The target is the thiamine biosynthesis protein ThiS.

Target sequence: MSLIQVNGQVHALVPSLSILLTELGLEQAVVATALNGDFIPAGQREQIVLKAGDQVEILAPMQGG

Starting nanobody, numbered sequentially along the chain: DVQLQASGGGSVQAGGSLRLSCVASQNLSNMLTVGWYRQVPGSQRERVALILGGFIIYAGSVEGRFTISRDNAKNSIYLQMNNLKPEDSAVYYCRAYLARIYWGQGTQVTVSS

Here is the predicted structure of the unmutated complex.
């Protein structure tokens, strides 16, 4: 059983951070992402392989530009 | 195996309001995201509004005019659409996600000038 956390909620493991965002509906949204406390820039998300126990945080600030 | 039933679409003059409803066959409280997308012929579905936990994300073109909400007791998601414009005309789909994506069947919104 492979699980991660997304904003504190238990979630099944998915292969990468970019896939997780796509499934969430956030693939082109202006959001900030962190993995285990480390910020992950949008351009690097495809390269981030998720593992069991990973903690993903997604922030969606309201921004005018 | 989650089924989403969208309703509330229709025809309205520009400046008018509509409220879309989406009822789920199962409890939505565990969904990681729930939201509304829309599609005009010849284009891809685009995100209109999405709830991610405590965050709400709107498309820039609808911010300030549309309000998404959720009623977990009724397993329902709503989209209140105010000050409608002809550009808002589309088929609106509700969407929910936990481990897999679930789509509603769509409800047509037509805004005449």
């Amino acid at each position: 059983m492979s699980l991660i956390q997304v904003n504190g909620q238990v979630h099944a493991l998915v292969p990468s951070l970019s896939i997780l965002l796509t499934e969430l509906g956030l693939e082109q949204a202006v959001v900030a992402t962190a993995l285990n406390g480390d910020f992950i820039p949008a351009g690097q998300r495809e390269q981030i392989v998720l593992k069991a126990g990973d903690q993903v945080e997604i922030l969606a600030p309201m921004q005018g530009g | 195996d989650v089924q989403l039933q969208a309703s509330g679409g229709g025809s309205v003059q520009a400046g008018g309001s509509l409220r879309l409803s989406c009822v789920a066959s199962q409890n939505l409280s565990n969904m990681l995201t729930v939201g509304w997308y829309r599609q005009v012929p010849g284009s891809q579905r685009e995100r209109v509004a999405l709830i991610l936990g405590g965050f709400i994300i709107y498309a820039g073109s609808v911010e300030g005019r549309f309000t998404i909400s959720r009623d977990n007791a009724k397993n329902s998601i709503y989209l209140q659409m105010n000050n409608l414009k002809p550009e808002d005309s589309a088929v609106y789909y509700c969407r929910a996600y936990l481990a897999r994506i679930y789509w509603g069947q769509g409800t047509q919104v037509t805004v005449s000038s």

None of these binders has been made or assayed, so every structure and every effect on binding is a prediction.

We begin with two mutations, L28->I in CDR1 and F55->Y in CDR2, and predicted affinity is much higher. Position 28 has no lasting contact with ThiS before or after. Y55 keeps the phenylalanine's packing against target L59 and A60 and also reaches M62, while the backbone of binder A99 gains a hydrogen bond to target H11. The wider packing may help, but we cannot divide the credit between the mutations. Both enter the working design.

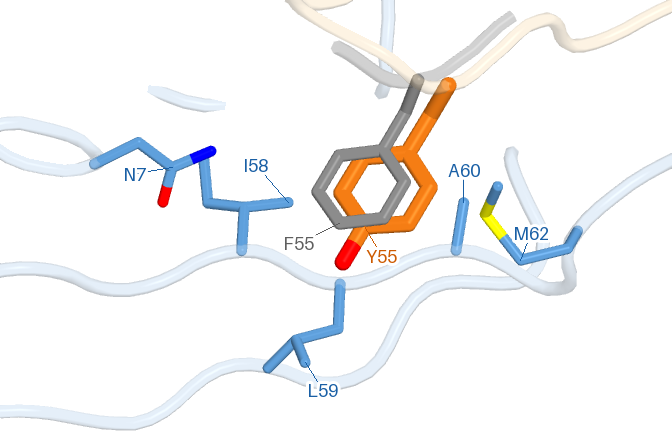
F55->Y beside target L59, A60 and M62, with the old side chain gray, the new one orange and target residues blue. Dashes in these pictures mark polar contacts in a single prediction; the description keeps to bonds found in a majority of the models.

The next round combines L32->F, L52->F and L98->R, one in each CDR, and the result is superior by the score. F32 covers the same target residues as the leucine: V6, Q9, H11 and L24. F52 adds target L26 to the existing contact with I58, so larger rings plausibly fill these partly hydrophobic patches better. R98 hydrogen bonds to the backbone of target V10, where leucine only grazed Q9 and H11. Although the backbone hydrogen bonds from binder N30 and A99 disappear, all three mutations carry forward.

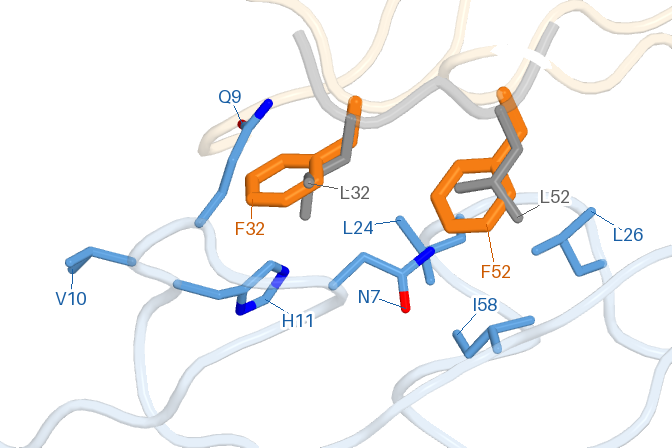
L32->F and L52->F, with target Q9, H11, L24, L26 and I58.

With F32->S and Y97->E, the design is far inferior by the score. No reliable complex emerges, so we can reason only from what is removed. Both rings lay against target H11 and L24, and Y97, in CDR3, also hydrogen bonded to H11 and E23. Serine offers little packing surface, and glutamate could put a negative charge next to that of E23.

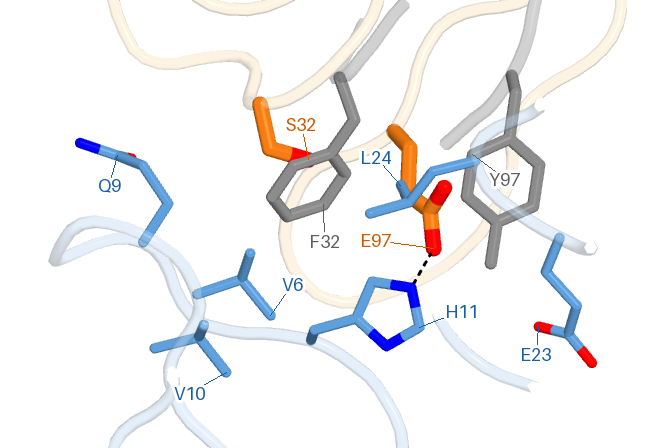
F32->S and Y97->E, with target V6, Q9, H11, E23 and L24.

In CDR2, L50->A and Y55->H give a much lower predicted affinity. L50 rested on G25 and L26, the loop just after a target helix, and alanine is too short to stay in touch. H55 holds on to target A60 but loses L59. Binder F52 picks up target L24, which apparently does not make up for thinner packing at two sites.

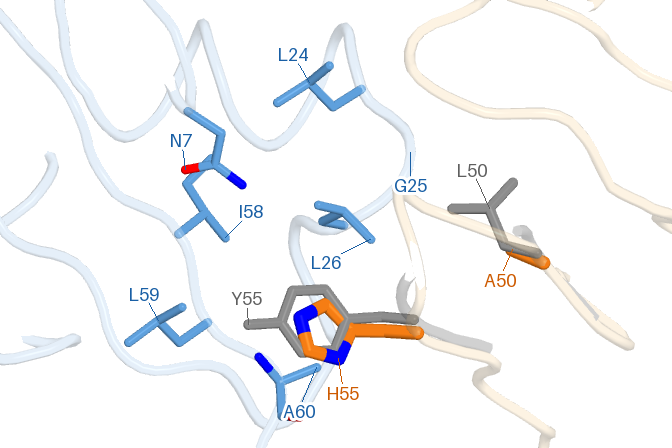
L50->A and Y55->H, with target G25, L26, L59 and A60.

Now take F32->L and Y97->I: predicted affinity is again much lower. Both remain hydrophobic and still touch target L24, but L32 loses Q9 and H11, and I97 gives up all of the tyrosine's interactions with H11 and E23. Binder T33 also loses its hydrogen bond to the L24 backbone, while Y55 finds new partners, suggesting a shifted pose. Hydrophobicity alone seems insufficient for this pair.

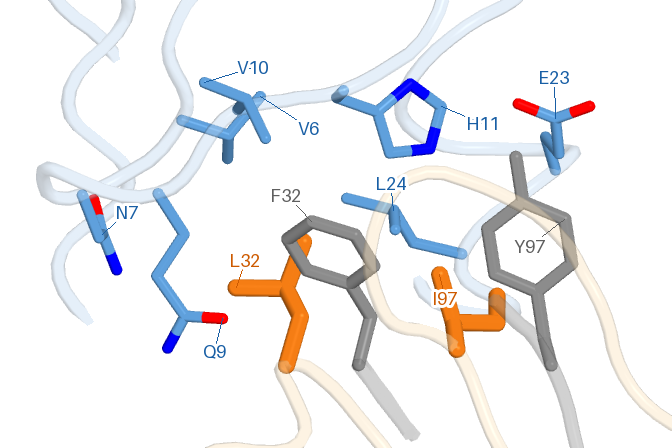
F32->L and Y97->I, with target V6, Q9, H11, E23 and L24.

Pairing L50->W with R95->K leaves the design far inferior by the score. The binding mode becomes too uncertain to read. Previously R95, in CDR3, hydrogen bonded to the backbone of target E23 and L24 at the end of the helix. Lysine keeps the charge but lacks the broad guanidinium group that can span neighboring carbonyls, and tryptophan may crowd target G25 and L26. Either could be responsible.

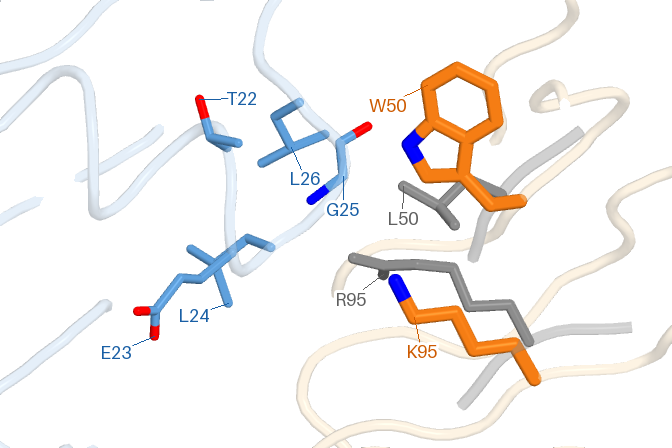
L50->W and R95->K, with target E23, L24, G25 and L26.

For L50->F with Y55->G, predicted affinity is lower. F50 meets target G25 and L26 just as leucine did, whereas glycine loses L59 and only brushes A60. Elsewhere, binder Y97 stops packing against target H11 and R98 loses its hydrogen bond, though N30 regains one to target Q9. Removing the ring at 55 is a plausible cost, but this round does not isolate it.

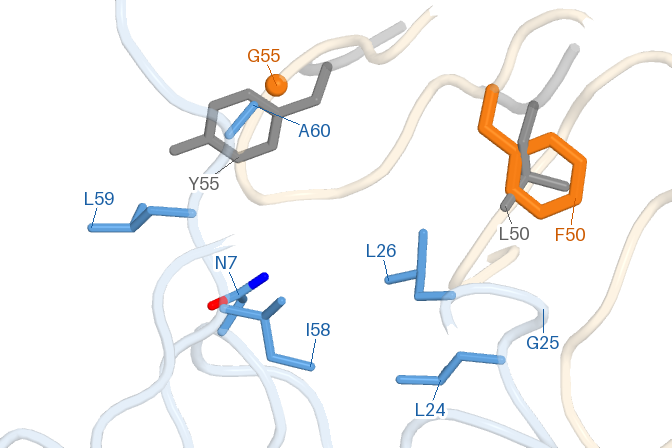
L50->F and Y55->G, with target G25, L26, L59 and A60.

The round with F52->Y and R98->F comes out far inferior by the score. Y52 keeps its packing on target L26 and I58 and even adds hydrogen bonds to N7 and the I58 backbone. F98, however, cannot make the arginine's bond to target V10 and merely skims Q9, and binder Y55 slips off target L59. New hydrogen bonds need not be a net gain, since a buried hydroxyl must give up its bonds to water.

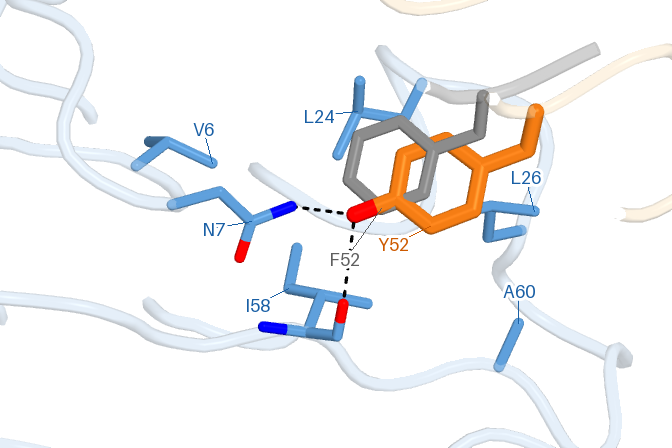
F52->Y, with target N7, L26 and I58.

Y55->H returns, this time with R95->V, and predicted affinity is much lower. There is no trustworthy model of the complex. Valine's side chain cannot donate the hydrogen bonds that arginine made to target E23 and L24, and histidine offers L59 and A60 a smaller, more polar ring. Because the earlier H55 design still docked, suspicion falls on position 95, though this is only an inference.

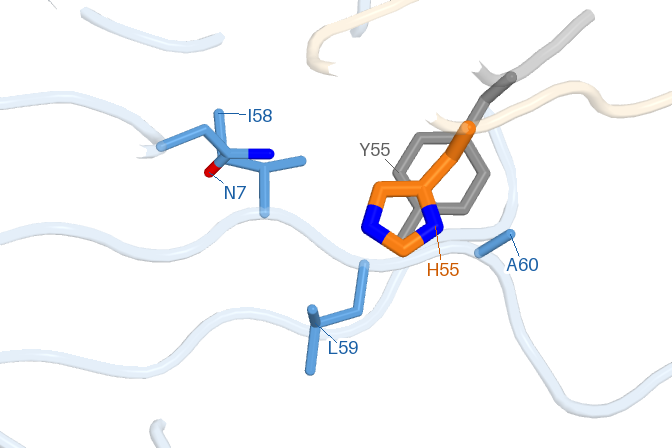
Y55->H, with target L59 and A60.

Next come Y55->W and I57->R, a pair that is far inferior by the score. Tryptophan trades target L59 for V31 and P61 while staying on A60. I57 sat against target A29 and A60, small nonpolar residues that offer little to a charged group, and arginine makes only glancing contact with V30 and P61. Binder R95 also loses its bond to target L24, so the extra bulk may disturb the fit beyond CDR2.

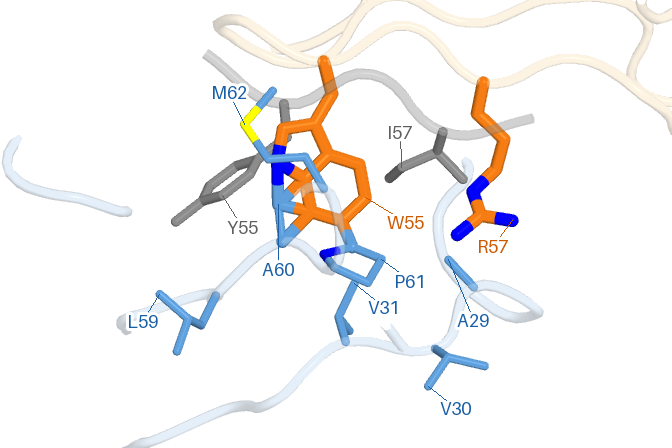
Y55->W and I57->R, with target A29, V30, V31, L59, A60 and P61.

Putting together L50->N, Y55->M and R95->K yields a much lower predicted affinity. N50 exchanges leucine's packing for a hydrogen bond to the backbone of target G25. M55 leaves target L59 and lies against L26, V31 and A60. K95 only just reaches target E23 and makes neither of the arginine's hydrogen bonds, which supports the idea that positive charge alone is not enough there.

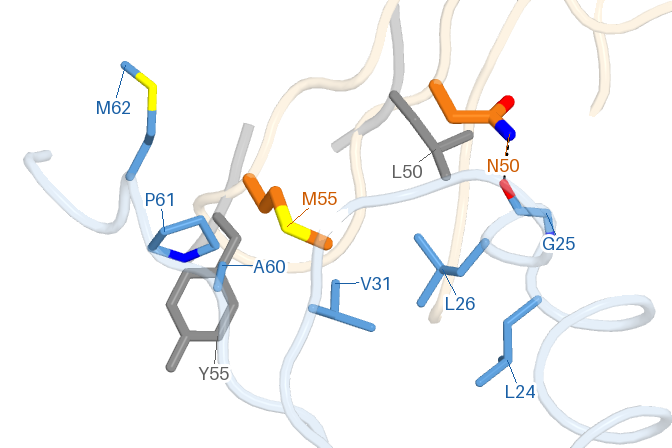
L50->N and Y55->M, with target G25, L26, V31 and A60.

When we make I57->V and Y97->R, the design is far inferior by the score. It fails to settle into a dependable pose. Valine trims a single carbon from the side chain that met target A29 and A60. The more drastic change is at 97: arginine might in principle pair with target E23, but it removes the ring that lay across H11, E23 and L24.

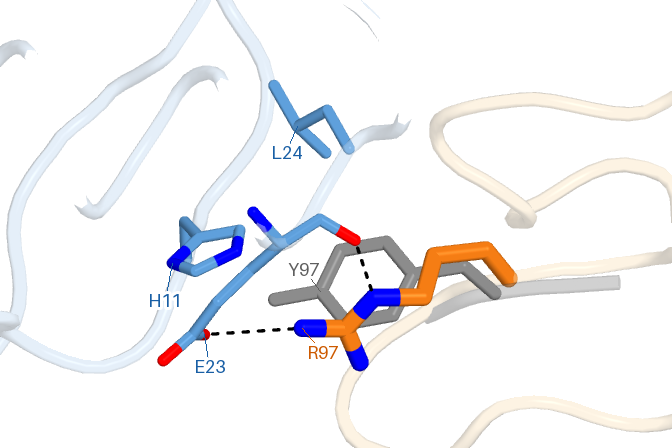
Y97->R, with target H11, E23 and L24.

With M31->F in CDR1 and Y58->S in CDR2, predicted affinity is higher. Neither position touches ThiS consistently, before or after, and the only contact change is that binder L50 loses target L26. The contacts do not explain this gain, though an effect on loop shape is conceivable. Both mutations join the working design.

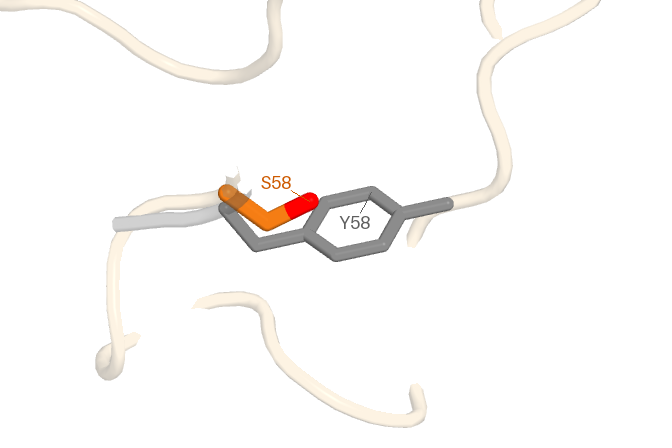
Y58->S, with no target residue near enough to be drawn.

On this new background, L50->F with F52->I is far inferior by the score. F50 touches target G25, as leucine did. I52 keeps target I58 but loses L26, so neither position now covers that leucine. This fits a need for a ring at 52, although L50->F has appeared in a losing design before and may share the blame.

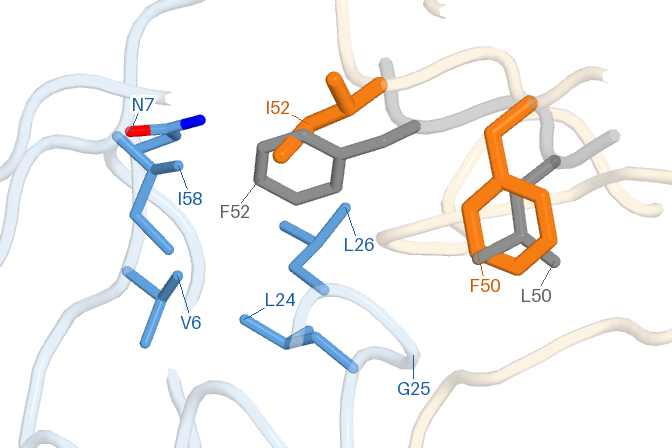
L50->F and F52->I, with target G25, L26 and I58.

After F32->V and F52->Q, predicted affinity is much lower. No convincing bound arrangement is found. Valine is probably too short to span target V6, Q9, H11 and L24 as F32 did, and glutamine brings a polar amide to the hydrophobic L26 and I58. Two packing sites are likely weakened at once.

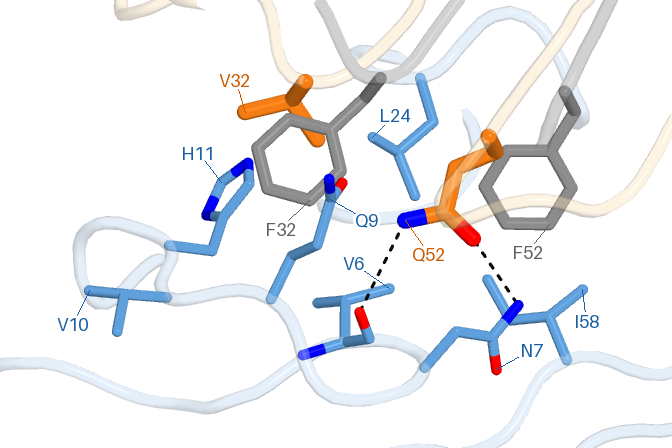
F32->V and F52->Q, with target V6, Q9, H11, L24 and I58.

G54->E with Y55->F leaves predicted affinity essentially unchanged, and the working design stays as it is. Position 54 has no persistent target contact as either residue, and F55 packs against target L59 and A60 just like tyrosine. Unless the two mutations offset each other, the hydroxyl matters little here. That also cautions us against crediting the opening gain to F55->Y alone.

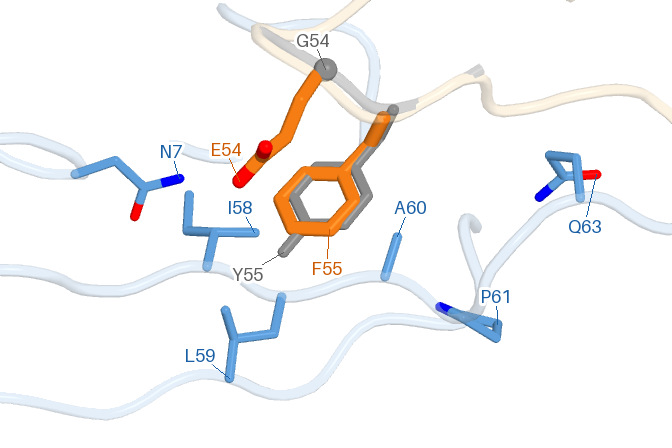
G54->E and Y55->F, with target L59, A60 and P61.

The best design overall carries L28->I, M31->F, L32->F, L52->F, F55->Y, Y58->S and L98->R. It has a confidently modelled interface and a much higher predicted affinity than the starting nanobody.

Its sequence is: DVQLQASGGGSVQAGGSLRLSCVASQNISNFFTVGWYRQVPGSQRERVALIFGGYIISAGSVEGRFTISRDNAKNSIYLQMNNLKPEDSAVYYCRAYRARIYWGQGTQVTVSS

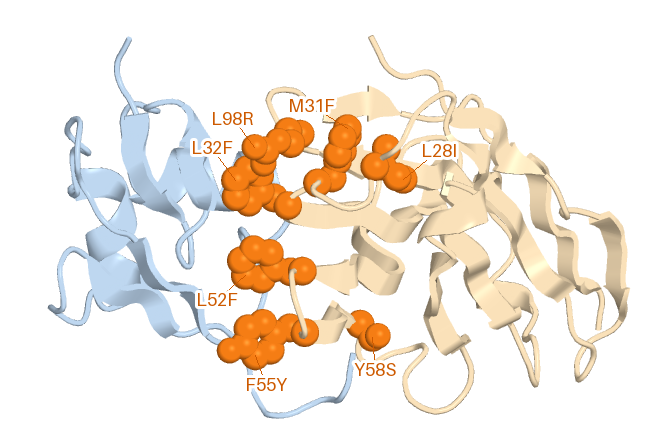
The whole final complex, with the target pale blue, the binder pale orange and side chains that differ from the start as orange spheres.

So what does ThiS want from a binder? Around target H11 and L24, the predictions favor two aromatic residues: phenylalanine at binder position 32, reaching across to V6 and Q9, and tyrosine at 97, packing against H11, E23 and L24 and hydrogen bonding to H11. They favor arginine at 95 for the backbone of target E23 and L24. Binder N30, T33 and framework R47, never varied, add hydrogen bonds to target Q9, L24 and G25 respectively.

In CDR2, the preference is for leucine at 50 against target G25, phenylalanine at 52 over L26 and I58, and tyrosine or phenylalanine at 55 on L59 and A60. Binder I56 also packs against the target's terminal G64 and G65. Isoleucine at 57 and arginine at 98 are reasonable to keep, though neither is a steady contact in the final model.

The predictions argue against shrinking the rings at 32, 52 and 97, putting polar groups on the hydrophobic CDR2 contacts, adding tryptophan bulk at 50 or 55, and treating lysine as equivalent to R95. Since every round changed more than one residue, these preferences are inferred from combinations, and some of the predicted gain comes from positions with no steady target contact at all.